The site on bacterial phosphoheptose isomerase posed a mixed chemical problem: its helices presented hydrophobic side chains among glutamates and lysines, so a binder had to cover nonpolar surface while accommodating charges of both signs. All structures and binding effects described here were computed, not measured.

Target sequence: MKEELAKDPKFLNAMEAAALMLKSCLAEGGTIYACGNGGSACDAMHFTEELVARYKKERPGMRARHFLDPGILTCWANDYDYTSVFERQALTFCSPKDVLLAISTSGESENVLRAVQAAKKLGSKTLGLIGRDGGNLGPACDLALVVPVQETERIQEAHITIIHILCELLES

Starting 72-residue minibinder: GRPLTPNEEAQRSLYRQLRIIVLMFREMRAEGDPAATDENYQEAIQNLQAYMRDRVDMTDAELQAAARRAAQ

A model of the two together, with the target as the first chain:
């Protein structure tokens, strides 16, 4: 699976474009925001942690934050609904300098799609880290990295590999 | 900074993609993926080194350092 991705020109073009989008965001003083559910929530937190703290190089922290604050999530879901928990944060934080990284193995996560739609209305760039056929999320993002397999656990393995590569490219 | 020519953009794109390929094989090796043989990994590194060698403004030391950095 990963060997096939390494030989796929479409995937390599998308990886290159994703790295350039994220580099430009940081160079202009923007923030990379990230969201997802379950294992994709963990991936969002992992990615932002490696940028703020460090990955491999000693360097200043990079502007990155996730939308998984449990106080925000529980308050909003209890008082309104779960489908807008990430949308609310996108509306609050996203700006034209920023990128929203939207992570979903199925590409069908409603709360992730709503966050992407909100970020786009605010002028942010949107980057999808997705699986399967990209679902509804793929075409909604400005750029999508789609792992074209069905098994959630295989998609998640590829997603963490992609995250590590992006972190290393951002530190270059 | 002037805008890059299409050829300069293509050269920078090629370097980035060759580096992405090296990084992908390195991650696969760390995971024990059998598709990431020593031969495949060395081929990815050699492709990157060959590209860098063709650039007239890099020394052998710079090429070695860049290739080691890309392989780490």
């Amino acid at each position: 699976m990963k060997e096939e991705l390494a030989k796929d020109p479409k995937f390599l073009n998308a990886m290159e474009a994703a790295a350039l989008m994220l580099k430009s965001c940081l160079a202009e003083g923007g923030t990379i925001y990230a969201c997802g559910n379950g294992g994709s929530a963990c991936d969002a937190m992992h990615f932002t942690e490696e940028l703020v703290a460090r990955y491999k190089k000693e360097r200043p922290g990079m502007r990155a934050r996730h939308f998984l604050d449990p106080g925000i999530l529980t308050c909003w879901a209890n008082d309104y609904d779960y489908t807008s928990v990430f949308e609310r944060q996108a509306l609050t934080f996203c700006s034209p300098k920023d990128v929203l990284l939207a992570i979903s193995t199925s590409g069908e996560s409603e709360n992730v799609l709503r966050a992407v739609q909100a970020a786009k209305k605010l002028g942010s760039k949107t980057l999808g880290l997705i699986g399967r056929d990209g679902g509804n999320l793929g075409p909604a993002c400005d750029l999508a990295l789609v792992v074209p397999v069905q098994e959630t656990e295989r998609i998640q393995e590829a997603h963490i590999t992609i995250i590590h590569i992006l972190c290393e490219l951002l530190e270059s | 900074g002037r805008p890059l020519t299409p050829n300069e953009e293509a050269q920078r794109s090629l370097y980035r993609q060759l580096r992405i390929i090296v990084l992908m094989f390195r991650e696969m090796r760390a995971e024990g993926d059998p598709a990431a043989t020593d031969e495949n990994y060395q081929e990815a590194i050699q492709n990157l080194q060959a590209y860098m060698r063709d650039r007239v403004d890099m020394t052998d030391a710079e090429l070695q350092a860049a290739a080691r950095r890309a392989a780490q």

The binder engaged the site mainly through its first helix. A script chose mutations and applied them to the parent, the best design so far; they were carried forward only when a candidate replaced it.

## Candidate 1

R16K altered an arginine that formed a salt bridge with target E16 and touched target L20; A35S altered a loop residue against target E3. The variant behaved as a severely compromised binder in the prediction. No reliable pose emerged, leaving the cause uncertain, although lysine lacks arginine's broad hydrogen-bonding group.

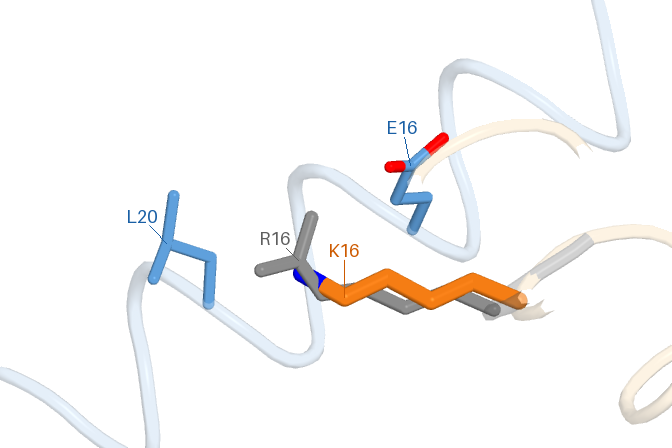
R16K beside target E16 and L20, with the old side chain gray, the new one orange and target residues blue. Throughout, dashed lines are the polar contacts of just the one model drawn; a bond that most other predictions lack is treated as absent in the text.

## Candidate 2

Q17E was paired with M52W. Binder Q17 touched target L12 and hydrogen-bonded to target N13 and E16; M52, on the second helix, had no stable target contact. For predicted binding, the pair was strongly detrimental. The complex could not be modelled reliably, and neither mutation could be singled out.

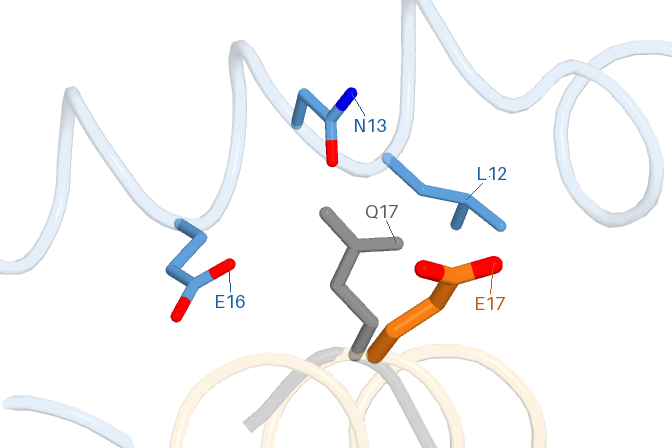
Q17E with target L12, N13 and E16.

## Candidate 3

R19L replaced an arginine that touched target L169 and hydrogen-bonded to target S172, while A35Y enlarged the residue against target E3. Relative to the parent, they lowered predicted affinity. Both new residues kept the packing, but the hydrogen bond disappeared, as did binder Q17's packing against target E16. These losses perhaps outweighed a new contact between binder E62 and target S172.

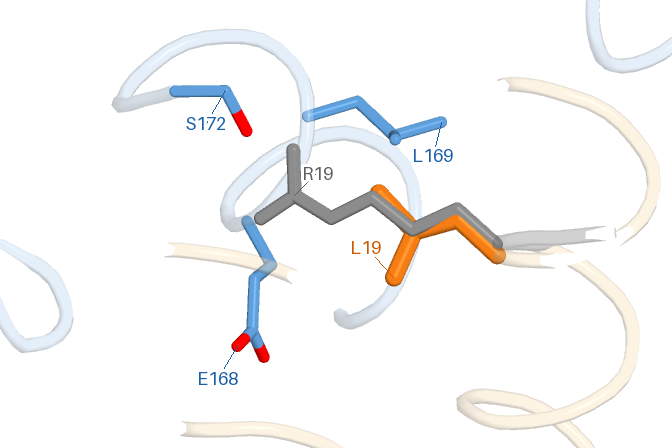
R19L with target E168, L169 and S172.

## Candidate 4

I20S changed an isoleucine lying against target M15, E16 and L169; E27N changed a glutamate that touched target T161 and hydrogen-bonded to target H164. The variant was predicted to be a much poorer binder. It had no dependable pose, plausibly because serine covers little hydrophobic surface and asparagine has less reach.

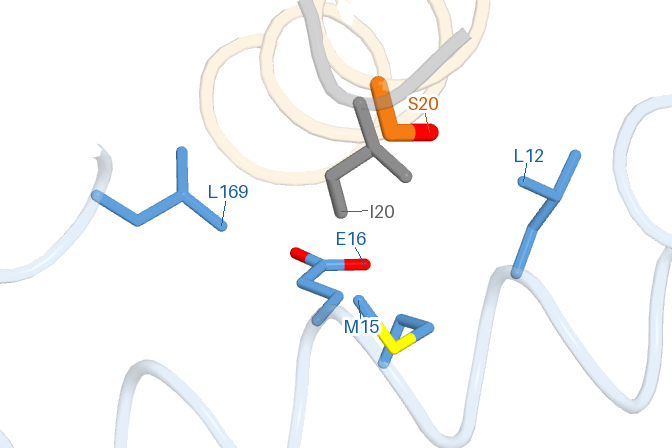
I20S, overlaid on the parent's pose, with target L12, M15, E16 and L169.

## Candidate 5

E27L replaced the glutamate beside target T161 and H164, and N47R changed a second-helix residue without lasting target contact. The combination was detrimental to computed binding. Leucine added packing against target I165 but could not hydrogen-bond to H164, and binder E31 lost its bond to target T161. Nonpolar contact apparently did not repay the polar losses.

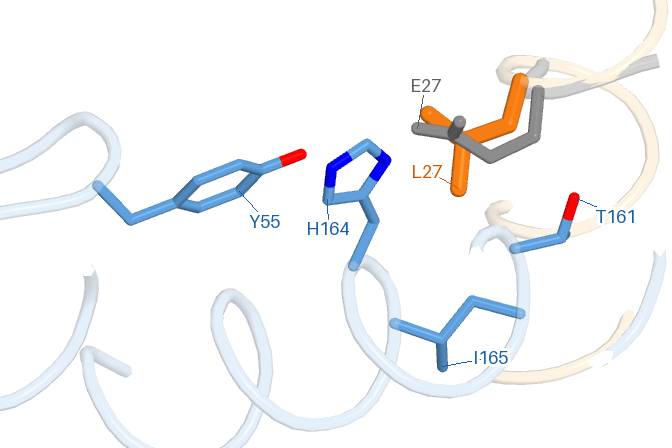
E27L with target Y55, T161, H164 and I165.

## Candidate 6

M24F replaced a methionine nestled among target L5, A6, F11 and I165, and E27Y replaced the glutamate bonded to target H164. Together they raised predicted affinity, and this candidate became the parent.

Binder F24 kept the methionine's contacts and added target T161. Binder Y27 lay against target T161, H164, I165 and E168, exchanging the H164 hydrogen bond for bonds to target Y55 and E168. Binder I20 also reached target L12. The rings probably filled the site more completely, with tyrosine's hydroxyl satisfying its polar edge, but their contributions were not separated.

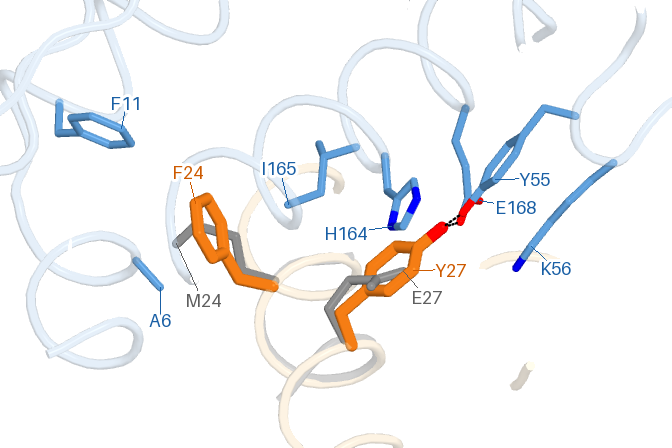
M24F and E27Y with target A6, F11, Y55, H164, I165 and E168.

## Candidate 7

I20D altered the isoleucine against target L12, M15, E16 and L169, and Y27N the tyrosine bonded to target Y55 and E168. The modelled variant behaved as a greatly weakened binder. No trustworthy pose was found; burying a carboxylate near target E16 and removing the ring could both have been costly.

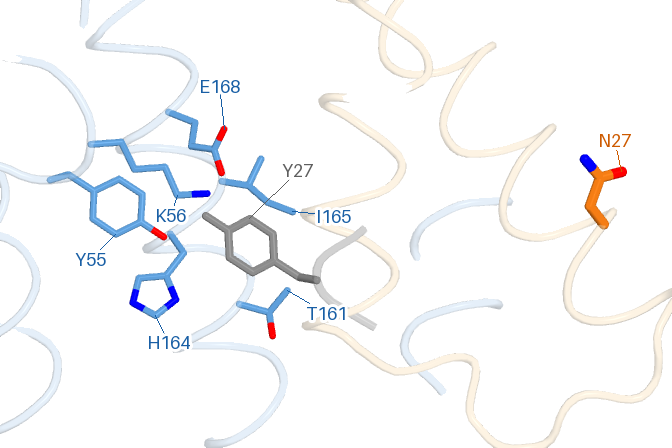
Y27N, overlaid on the parent's pose, with target Y55, H164, I165 and E168.

## Candidate 8

S13T modified a serine hydrogen-bonded to target E16. R26F replaced an arginine that formed a salt bridge with target E168 while lying near target K56. For predicted binding, the pair was highly detrimental. Placement was uncertain, but losing the salt bridge may have outweighed any relief of repulsion from the lysine.

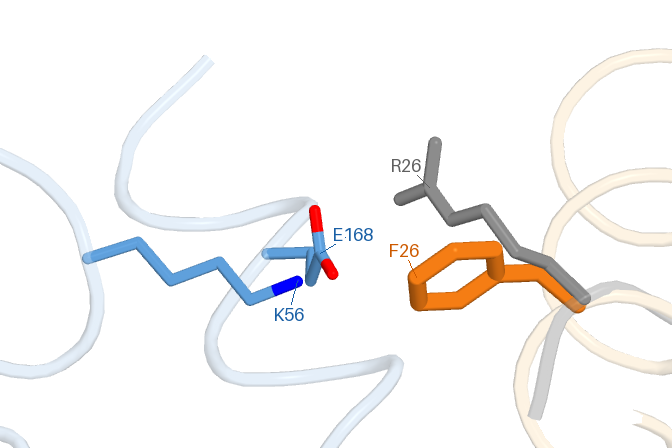
R26F with target K56 and E168.

## Candidate 9

F25N replaced a ring resting on target E3; E31Q neutralized a glutamate that paired with target K2 and hydrogen-bonded to target T161. Computed affinity fell below the parent's. Binder N25 made no persistent contact, Q31 hydrogen-bonded to both partners without a salt bridge, and F24 exchanged target L5 for M15. Reduced packing and charge pairing were both plausible causes.

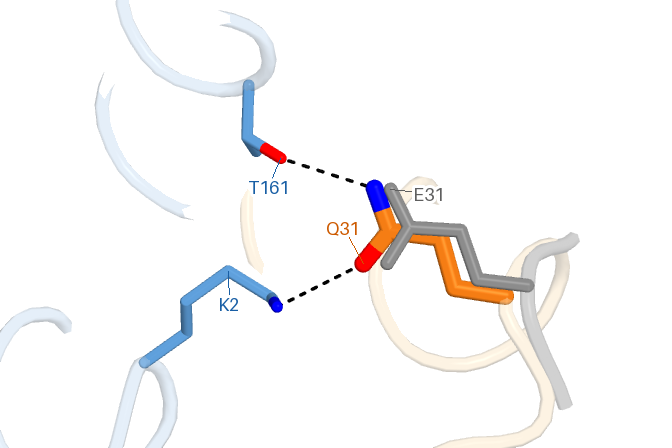
E31Q with target K2 and T161.

## Candidate 10

Q17R changed the glutamine contacting target L12, N13 and E16, and Y27H the tyrosine bridging target Y55 and E168. The variant was a far weaker predicted binder. Arginine retained target L12 and N13 but not E16, while histidine touched only target T161 and H164. The smaller ring's lost packing and hydrogen bonds probably contributed.

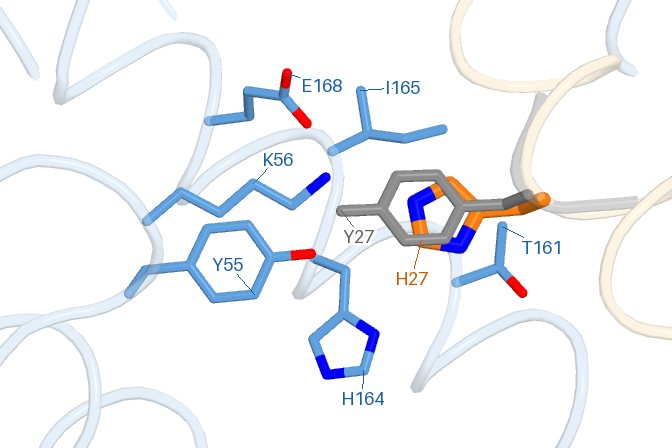
Y27H with target Y55, T161, H164, I165 and E168.

## Candidate 11

R19F replaced the arginine bonded to target S172, and F24Y added a hydroxyl to the ring among target L5, A6, F11, T161 and I165. The effect on modelled binding was severely detrimental. No credible pose remained; one possibility was that the largely nonpolar pocket could not satisfy a hydroxyl.

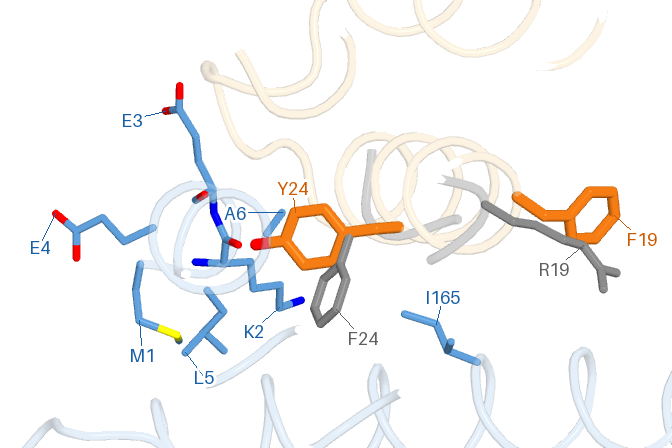
F24Y and R19F, overlaid on the parent's pose, with target residues including L5, A6 and I165.

## Candidate 12

R16K changed the salt-bridge partner of target E16, and I20L rebranched the side chain against target L12, M15, E16 and L169. Against the parent, they sharply lowered predicted affinity. The pose was unresolved, but since charge and hydrophobicity were conserved, side-chain shape seemed to matter at one or both positions.

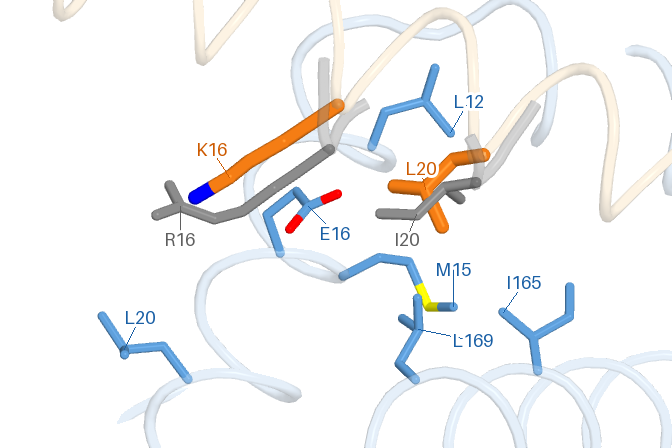
I20L and R16K with target L12, M15, E16, L20 and L169.

## Candidate 13

S13R lengthened the residue hydrogen-bonded to target E16, while M52Y changed one with no regular target partner. The variant behaved as a compromised binder in the calculation. Binder R13 gained a salt bridge to target E16 and a hydrogen bond to target N13, although binder Q17 stopped packing against E16. These contacts did not readily explain the decline.

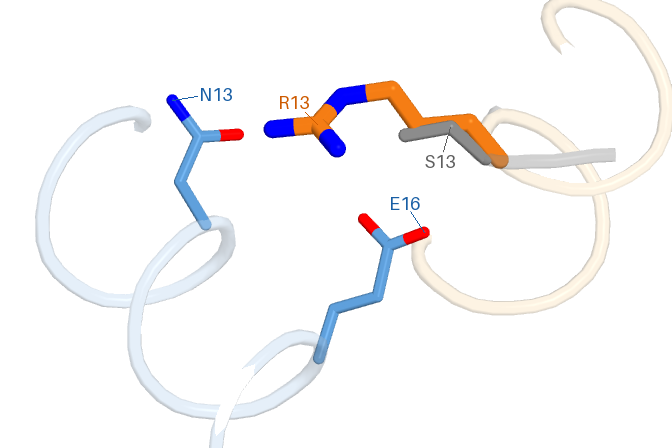
S13R with target N13 and E16.

## Candidate 14

F24E and Y27K substituted charges for the two rings that shared target T161 and I165. For predicted binding, this was very damaging. No pose could be assigned with confidence, consistent with lost aromatic packing and the cost of desolvating charges against nonpolar surface.

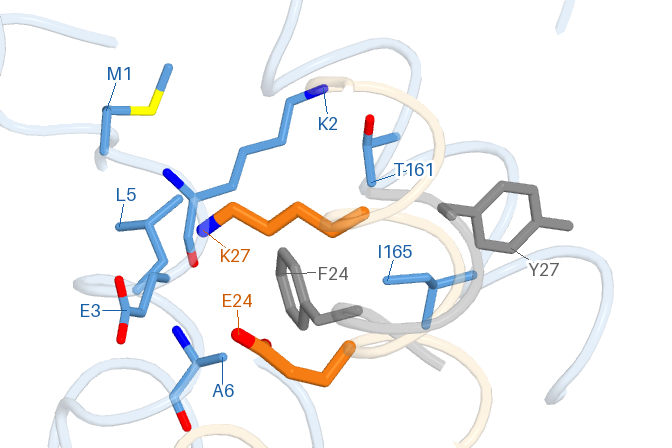
F24E and Y27K, overlaid on the parent's pose, with target residues including L5, A6, T161 and I165.

## Candidate 15

I20W enlarged the residue against target M15 and L169, and Y27N shortened the one reaching target Y55 and E168. Expected affinity dropped far below the parent's. Without a reliable pose, crowding by tryptophan could not be distinguished from loss of the tyrosine.

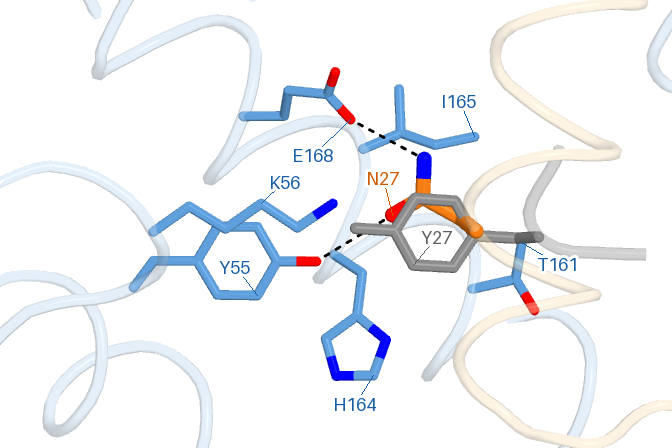
Y27N with target Y55, T161, H164, I165 and E168.

## Candidate 16

Q17E charged the residue contacting target L12, N13 and E16, and E43A removed a second-helix glutamate with no stable target contact. The variant behaved as a greatly improved binder in the prediction and became the parent.

Binder E17 packed against all three partners and kept the hydrogen bond to target N13, despite the like charge of target E16. Binder A43 only grazed target K7, N40 gained contact with target E3, and F25 shifted from target E3 to A6; E31 lost its bond to target T161. These changes did not clearly explain so large a gain. Removing E43 may have eased the second helix's approach, and the contrast with candidate 2 suggested that the accompanying mutation or the parent mattered.

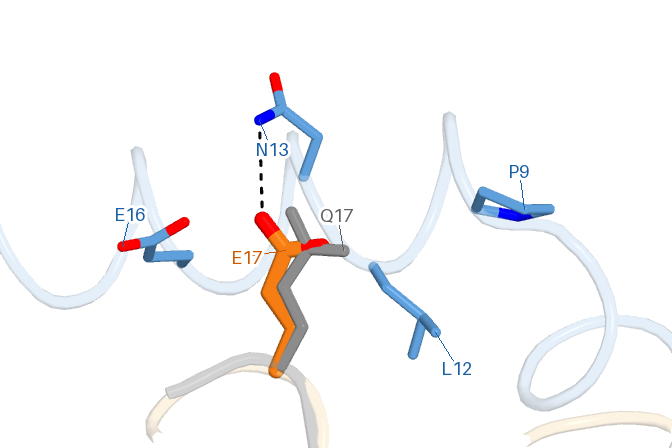
Q17E with target P9, L12, N13 and E16.

## Candidate 17

I21W enlarged an isoleucine touching target L12, and Y27F removed the hydroxyl bonded to target Y55 and E168. The pair was strongly detrimental to computed binding. No convincing pose emerged; excess bulk, missing hydrogen bonds or both could have been responsible.

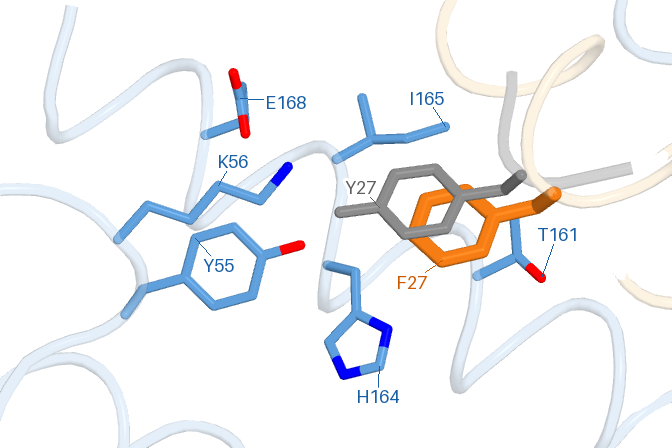
Y27F with target Y55, H164, I165 and E168.

## Final design and site preferences

Candidate 16 was best overall, carrying Q17E, M24F, E27Y and E43A, and was predicted to bind far better than the starting design.

Final sequence: GRPLTPNEEAQRSLYRELRIIVLFFRYMRAEGDPAATDENYQAAIQNLQAYMRDRVDMTDAELQAAARRAAQ

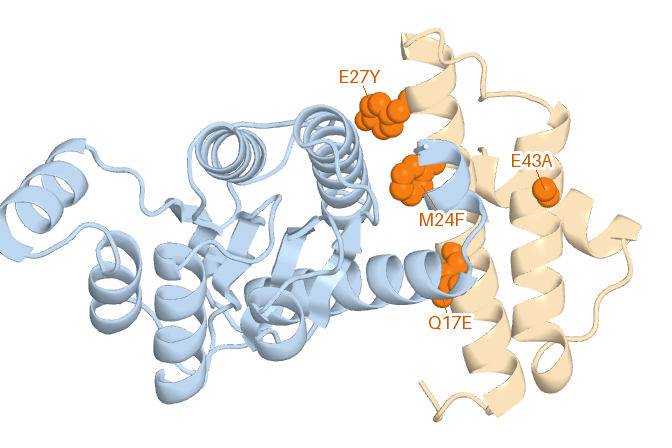
The final complex, with the target pale blue, the binder pale orange and side chains differing from the start as orange spheres.

The predictions favored a closely fitted hydrophobic face on the binder's first helix: isoleucine at 20 against target L12, M15 and L169, phenylalanine at 24 among target L5, A6, F11 and I165, and aliphatic support from binder I21 and L23. At 27 they favored tyrosine, combining ring packing with hydrogen bonds to target Y55 and E168.

Around this core, the preferred design used binder S13 and R16 to engage target E16, E17 to hydrogen-bond to target N13, and E31 to pair with target K2. Its second helix, with alanine at 43, added contacts through N40, A44, N47, L48 and Y51.

Because mutations came in pairs, individual preferences remained inferences. The predictions disfavored candidates with polar or reshaped residues at 20, charge or a hydroxyl at 24, or any tested replacement for Y27, as well as those that gave up the arginines at 16, 19 or 26.